# Redesigning an antibody against a LysR family protein

The target is a regulatory helix-turn-helix LysR family protein from Microbacterium: MVDLGVLKTFIAVIDTGSVVAAARERGYSPAAVSRQMAWLQRRLDVRFFEPAGRSIRPTTDALEFALRARELVDEVDRFERYSRRFSAARDRA

The starting antibody Fv, numbered sequentially along each chain: VH: QVKLVESGGGVVQPGRSLRLSCEASGFTFSKYYMHWVRQAPGKGLEWVAVINKGGSQQYYADSVKGRFTISRDNSKNTVFMQMDSLRAEDTAVYYCHRQPLGSKYYEDYWGQGTLVTVSS VL: DIQMTQSPSTLSASVGDRVTITCRASQSIYEYLAWYQQKAGKAPKLLIYKASNLQSGVPSRFSGSGSETDFTLTISSLQPDDVATYYCQQTVSLMGTFGQGTKVEIK

Structure prediction before any mutation:
Amino acid sequence: MVDLGVLKTFIAVIDTGSVVAAARERGYSPAAVSRQMAWLQRRLDVRFFEPAGRSIRPTTDALEFALRARELVDEVDRFERYSRRFSAARDRA
Amino acid sequence: QVKLVESGGGVVQPGRSLRLSCEASGFTFSKYYMHWVRQAPGKGLEWVAVINKGGSQQYYADSVKGRFTISRDNSKNTVFMQMDSLRAEDTAVYYCHRQPLGSKYYEDYWGQGTLVTVSS
Amino acid sequence: DIQMTQSPSTLSASVGDRVTITCRASQSIYEYLAWYQQKAGKAPKLLIYKASNLQSGVPSRFSGSGSETDFTLTISSLQPDDVATYYCQQTVSLMGTFGQGTKVEIK
């Protein structure tokens, strides 16, 4: 199963174009971000990044997957807000 | 209110260059991908280019690849398009477009367009 | 490269008529299809996103349907204000391609 945290890191790499910037945004080391990206690619058996000199370039598959991943993350965020209100409303009973 | 204002269009000869600008306001510019879309006179819409939030990744339609360069300056809330080696078929109104992303489907905004005419 | 084919290219109808515009994708785009309205001299305006979801402020006479490769925009009762050119765009990819457009006229 794909980890939500890994998807958020993936989106950060796509949006910034940089492992270092994504690491800063997510609160991880660059090495941890690289391991998450390697894990995701292995898990799905899909290549999301190509070498581009000393950096990386997202593939078209990565760009498409990121659009879907962003939708999912947004939906989970909405559900988490609902869940907190649900719990709080019942705790007072 | 979200606002996108294009500028830099004009009349140029084939083989020359132009630089388009699109100035954005009313939103956190650095959090959005930005697109250019063009429309030749009397013709349909054609997607041209996109740039990611940080400006480090750019993607182009095959028709302009190698000749056009999209860029952005997030400190100036501006996206640019450098158009080199212009051809007659590049004649079009060029729109700056903030296309919906993720679950924010209502966030679709266009500028007014700027006309580029390539003729001798 | 995903090609989007619209039909018809031009459509002439009377006020009150039901108008149907179709859009076909060269491969499955699931439900990731947007419809735009463009009036002469203006920028395009989003009408429908994800095939069937009406943008806020768009009249309820507009509707969208379809999935995978075949999509339809319907205007249930054509009004003079609906004279425009309509475009579909695949939004499955960040590099979303447009259909060639359908011009709607009142006869």

All structures and binding effects here are computed predictions, not experimental findings.

## Heavy Tyr33Arg, Tyr59Arg and Gly102Leu

Problem: Are these substitutions an upgrade over the starting design?

Solution: No, they are a large predicted downgrade. Originally, heavy Tyr33 hydrogen-bonds to target Asp15, heavy Tyr59 rests against target Arg57 and Leu63, and heavy Gly102 grazes a target helix. The variant cannot be placed reliably, so its contacts and the main culprit are unknown.

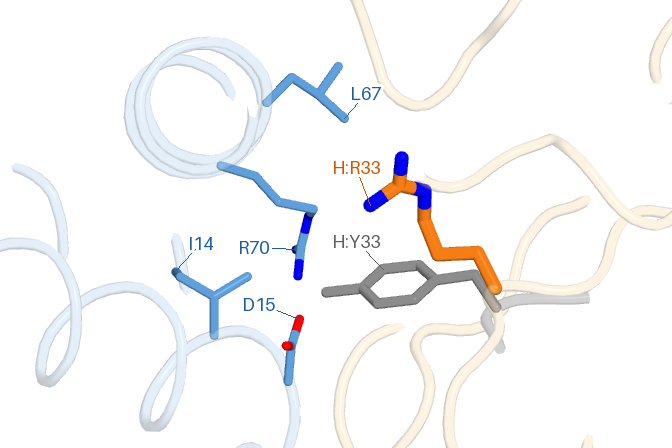
Heavy Tyr33Arg is overlaid on the earlier pose near target Asp15 and Arg70, with the old side chain gray, the new orange and target residues blue. These views use one predicted model apiece and draw its polar contacts as dashes; the discussion ignores those that don't recur across predictions.

## Heavy Leu101Glu and light Val92Asp

Problem: Would this pair tighten or loosen the grip on the target?

Solution: Loosen it, the prediction says. Heavy Leu101 packs against target Arg70, which glutamate hardly reaches. Light Asp92 gains a salt bridge to target Arg68 but puts negative charge beside target Glu64, where valine packed. Lost packing and repulsion may outweigh the bridge.

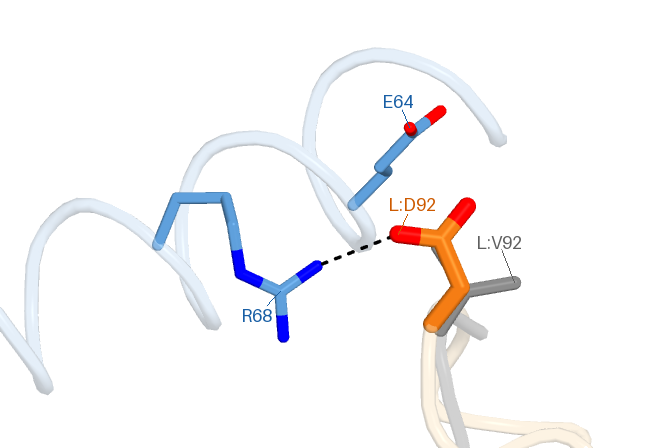
Light Val92Asp with target Glu64 and Arg68.

## Heavy Gly54Ala

Problem: With heavy Gly54Ala, is binding tightened or loosened?

Solution: Tightened, by the look of the model. Glycine brushes target Asp15, and alanine also grazes Thr16. Elsewhere, heavy Ser103 gains contacts with target Glu71 and Glu75. Being less flexible, alanine may steady the CDR-H2 loop. This variant becomes the working design.

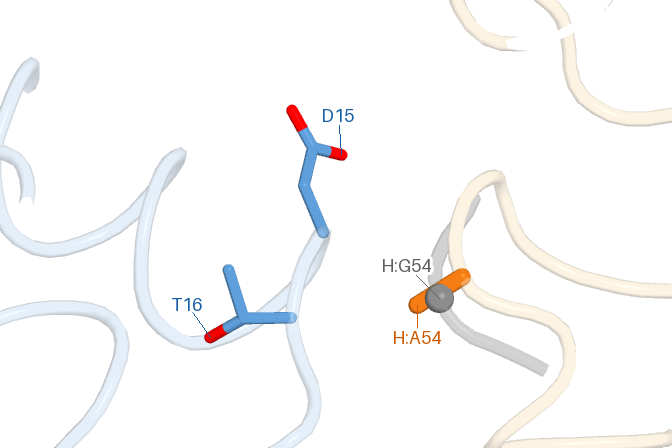
Heavy Gly54Ala with target Asp15 and Thr16.

## Heavy Pro100Gly

Problem: Would ordering heavy Pro100Gly give me a better binder?

Solution: No, a worse one is expected. Neither residue keeps contact with the target, but heavy Ser103 loses its hold on target Glu71 and Glu75. Proline's rigid ring plausibly supports the shape of CDR-H3.

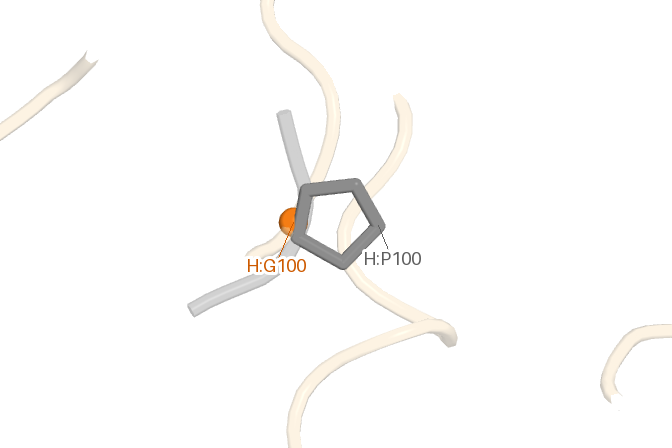
Heavy Pro100Gly, with no target residue close enough to draw.

## Heavy Ser56Asn and Gln57Leu, light Val92Leu

Problem: What do these substitutions do to affinity?

Solution: They raise predicted affinity. Heavy Leu57 gives up glutamine's hydrogen bond to target Arg57 but extends its packing from Pro58 to Ile14 and Gly17, a nonpolar patch suited to leucine. Heavy Asn56 keeps serine's bond to the target Thr16 backbone and adds contact with Gly17. Light Leu92 preserves valine's contacts. Credit cannot be divided, and all three join the working design.

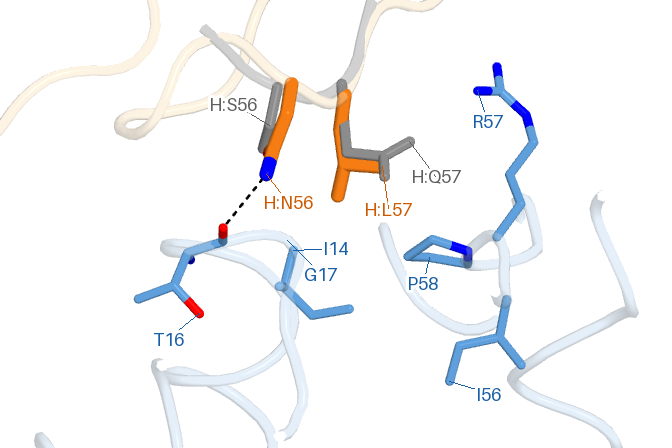
Heavy Gln57Leu and Ser56Asn with target Ile14, Thr16, Gly17, Arg57 and Pro58.

## Light Leu94Arg

Problem: Is light Leu94Arg an upgrade over the working design?

Solution: No, it is a computed downgrade. Leucine nestles against target Leu63 and Leu67, while arginine retains only Leu67. Heavy Leu101 also slips off target Arg70. A charged side chain seems ill suited to this greasy patch.

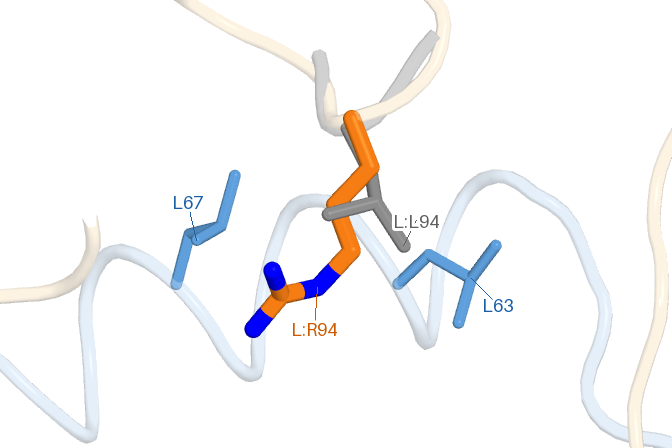
Light Leu94Arg with target Leu63 and Leu67.

## Heavy Ala54Asp and Leu101Ile, light Leu92Thr

Problem: Would this trio tighten or loosen the grip?

Solution: Loosen it greatly, as modelled. Beforehand, heavy Ala54 meets target Asp15 and Thr16, heavy Leu101 meets target Arg70, and light Leu92 meets target Glu64 and Arg68. The new aspartate might repel target Asp15, but without a trustworthy pose that remains a guess.

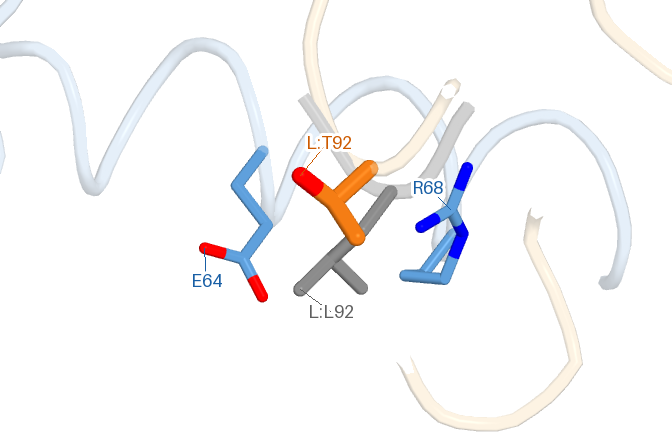
Light Leu92Thr with target Glu64 and Arg68.

## Heavy Asn56Gln and Leu101His, light Tyr32Glu

Problem: With these substitutions, is binding tightened or loosened?

Solution: Loosened, going by the prediction. Heavy Gln56 touches target Thr16 without asparagine's hydrogen bond, while heavy His101 still lies against target Arg70. Light Glu32 adds a salt bridge to tyrosine's packing partner, target Arg68, but sits near negatively charged Glu71. The missing bond or the repulsion could be responsible.

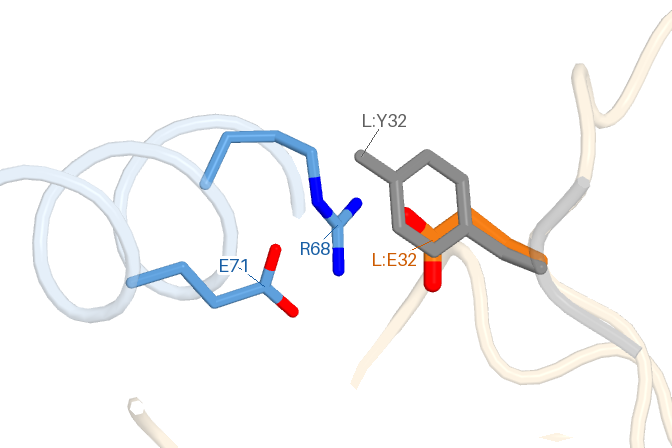
Light Tyr32Glu with target Arg68 and Glu71.

## Heavy Tyr105Ser

Problem: Would ordering heavy Tyr105Ser give me a better binder?

Solution: No, an equivalent one is predicted. Tyrosine touches and hydrogen-bonds to target Glu71, whereas serine makes no lasting contact. That interaction appears dispensable, though the working design stays unchanged.

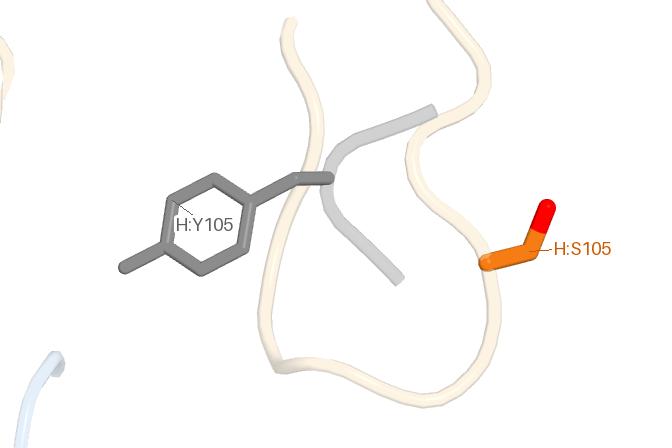
Heavy Tyr105Ser, with the old binder overlaid on the new pose and no target residue near enough to draw.

## Heavy Gly102Asp and light Leu92Asp

Problem: What do these two aspartates do to affinity?

Solution: They sharply lower computed affinity. Heavy Asp102 forms a salt bridge with target Arg78, but replaces a glycine that skimmed the acidic target residues Glu71 and Asp74. Light Asp92 faces target Glu64 and loses leucine's backbone bond to Arg68. Backbone bonds to target Asp15 and Asp74 also vanish, suggesting that repulsion shifts the interface.

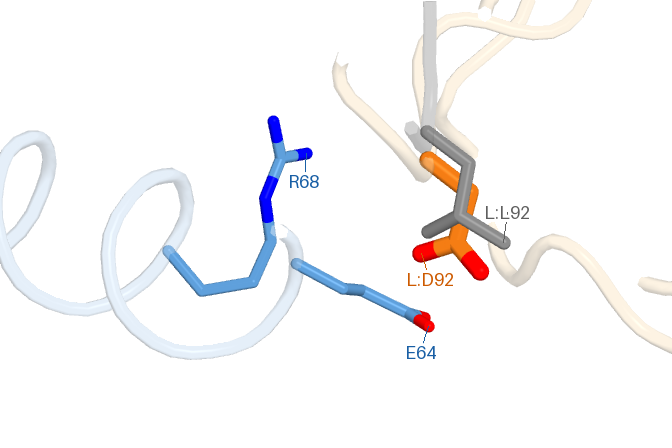
Light Leu92Asp with target Glu64 and Arg68.

## Heavy Asn56Arg and Tyr105Leu

Problem: Is this pair an upgrade over the working design?

Solution: Yes, it is a predicted upgrade. Heavy Arg56 keeps asparagine's contacts with target Thr16 and Gly17, and its longer side chain reaches Ser18. Heavy Leu105 only brushes target Glu71, dropping tyrosine's hydrogen bond, while heavy Ser103 gains packing against target Asp74. Either substitution may contribute, and both are carried forward.

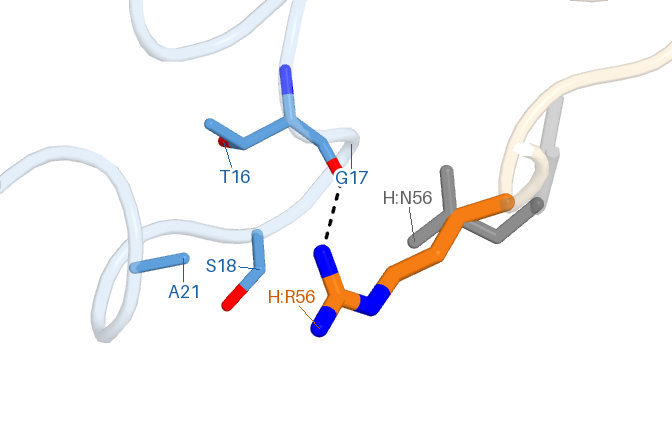
Heavy Asn56Arg with target Thr16, Gly17, Ser18 and Ala21.

## Heavy Ala54Tyr

Problem: Would heavy Ala54Tyr tighten or loosen the grip?

Solution: Loosen it, according to the model. Both residues touch target Thr16, but tyrosine loses alanine's backbone-to-backbone hydrogen bond with target Asp15. The bulky ring probably prevents the loop's close approach.

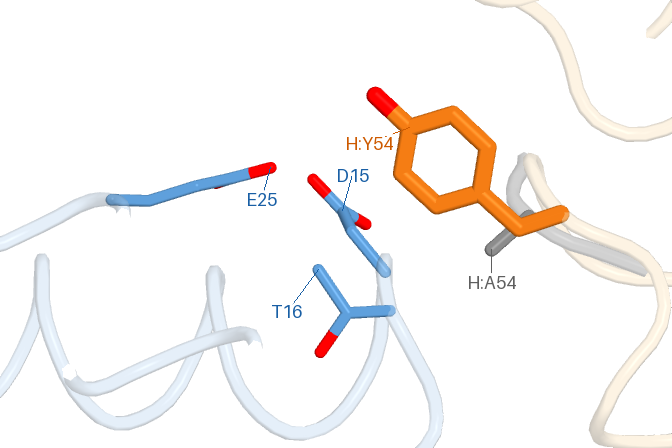
Heavy Ala54Tyr with target Asp15, Thr16 and Glu25.

## Heavy Asn52Leu

Problem: With heavy Asn52Leu, is binding tightened or loosened?

Solution: Seemingly neither, in the prediction. Asparagine hydrogen-bonds to the backbone of target Ile14 and Asp15, whereas leucine leans on Ile14. Some neighbouring packing goes, and heavy Tyr33 gains a bond to target Arg70. The changes may cancel, and asparagine stays.

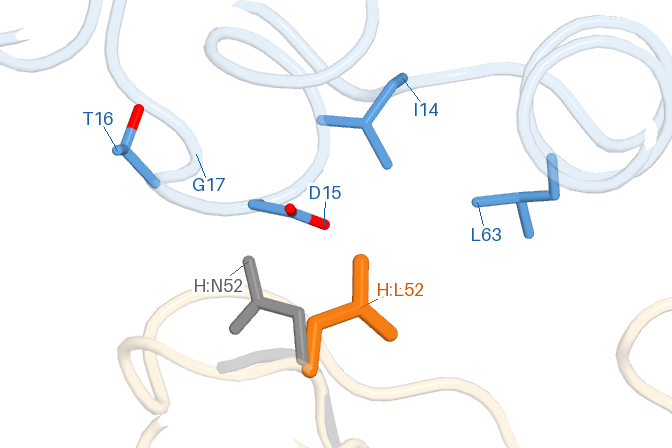
Heavy Asn52Leu with target Ile14, Asp15 and Leu63.

## Light Leu92Trp

Problem: Would ordering light Leu92Trp give me a better binder?

Solution: No, a comparable one is expected. Tryptophan keeps leucine's contacts, adding a hydrogen bond to target Glu64 and packing against Arg68. The contacts do not explain why this brings no gain. Leucine stays.

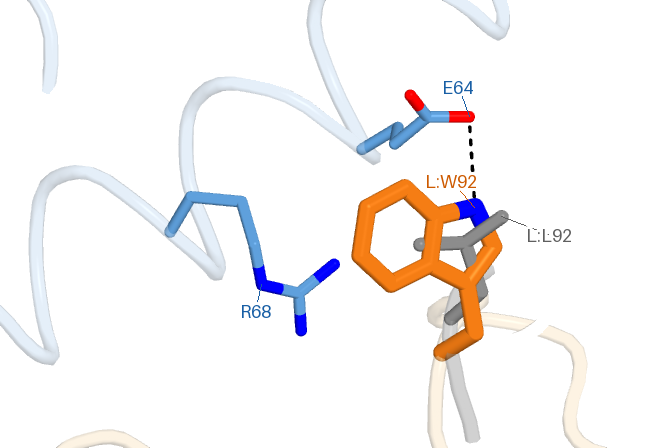
Light Leu92Trp with target Glu64 and Arg68.

## Heavy Arg56Lys

Problem: What does heavy Arg56Lys do to affinity?

Solution: It leaves predicted affinity about unchanged. Lysine rests on target Thr16 without arginine's hydrogen bond or its contacts with Gly17 and Ser18. Length or positive charge may therefore matter more than those particular contacts. The working design keeps arginine.

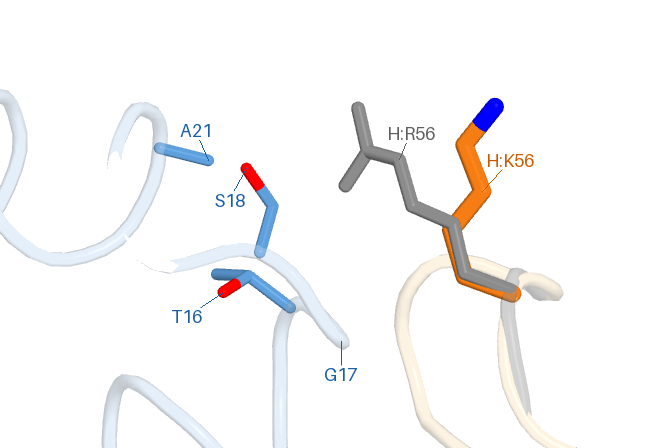
Heavy Arg56Lys with target Thr16, Gly17, Ser18 and Ala21.

## Heavy Tyr33Trp and Tyr59Val

Problem: Is replacing these tyrosines an upgrade?

Solution: No, it is a large modelled downgrade. Heavy Trp33 keeps the hydrogen bond to target Asp15 and now packs against Ile14 and Leu63. Heavy Val59 scarcely reaches target Leu63, losing tyrosine's contacts with Arg57 and the Pro58 backbone. Heavy Gln58 also loses its backbone bond to target Arg57. The short valine looks the likelier cause, though neither substitution is tested alone.

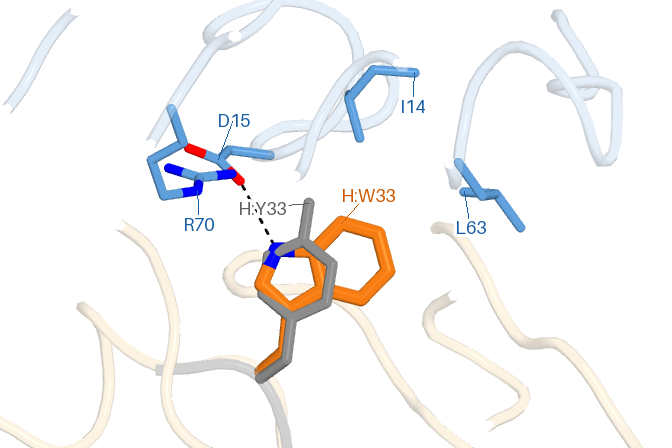
Heavy Tyr33Trp with target Ile14, Asp15, Leu63 and Arg70.

## The resulting design

The best design overall is: VH: QVKLVESGGGVVQPGRSLRLSCEASGFTFSKYYMHWVRQAPGKGLEWVAVINKAGRLQYYADSVKGRFTISRDNSKNTVFMQMDSLRAEDTAVYYCHRQPLGSKLYEDYWGQGTLVTVSS VL: DIQMTQSPSTLSASVGDRVTITCRASQSIYEYLAWYQQKAGKAPKLLIYKASNLQSGVPSRFSGSGSETDFTLTISSLQPDDVATYYCQQTLSLMGTFGQGTKVEIK

It carries heavy Gly54Ala, Ser56Arg, Gln57Leu and Tyr105Leu, plus light Val92Leu. It is predicted to bind far better than the start, through a confidently modelled interface.

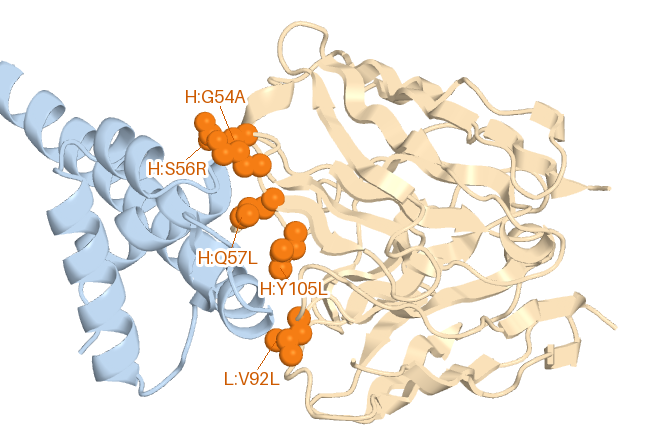
The whole complex, with the target pale blue, the binder pale orange and substituted side chains as orange spheres.

## What this target wants

The predictions favor a CDR-H2 loop fitted closely to target Ile14 through Ser18. At heavy 54, alanine beats both glycine and tyrosine. Hydrophobic leucine at heavy 57 and a long, positive side chain at heavy 56 also look suitable, although each arrives alongside other substitutions.

They also favor keeping heavy Tyr33 and Lys53 on target Asp15, heavy Tyr59 on target Arg57 and Leu63, and heavy Leu101 on target Arg70, though none is probed alone. Single substitutions support heavy Pro100 within CDR-H3 and light Leu94 against target Leu63 and Leu67. Light 92 accepts leucine or tryptophan, while heavy 52 and 105 tolerate change.

The main things to avoid are charge on the target's leucine patch, bulk at heavy 54 and new acidic side chains. Every variant adding an acid is predicted to bind worse, even when a salt bridge forms, perhaps because this target's arginines sit among its own acidic residues.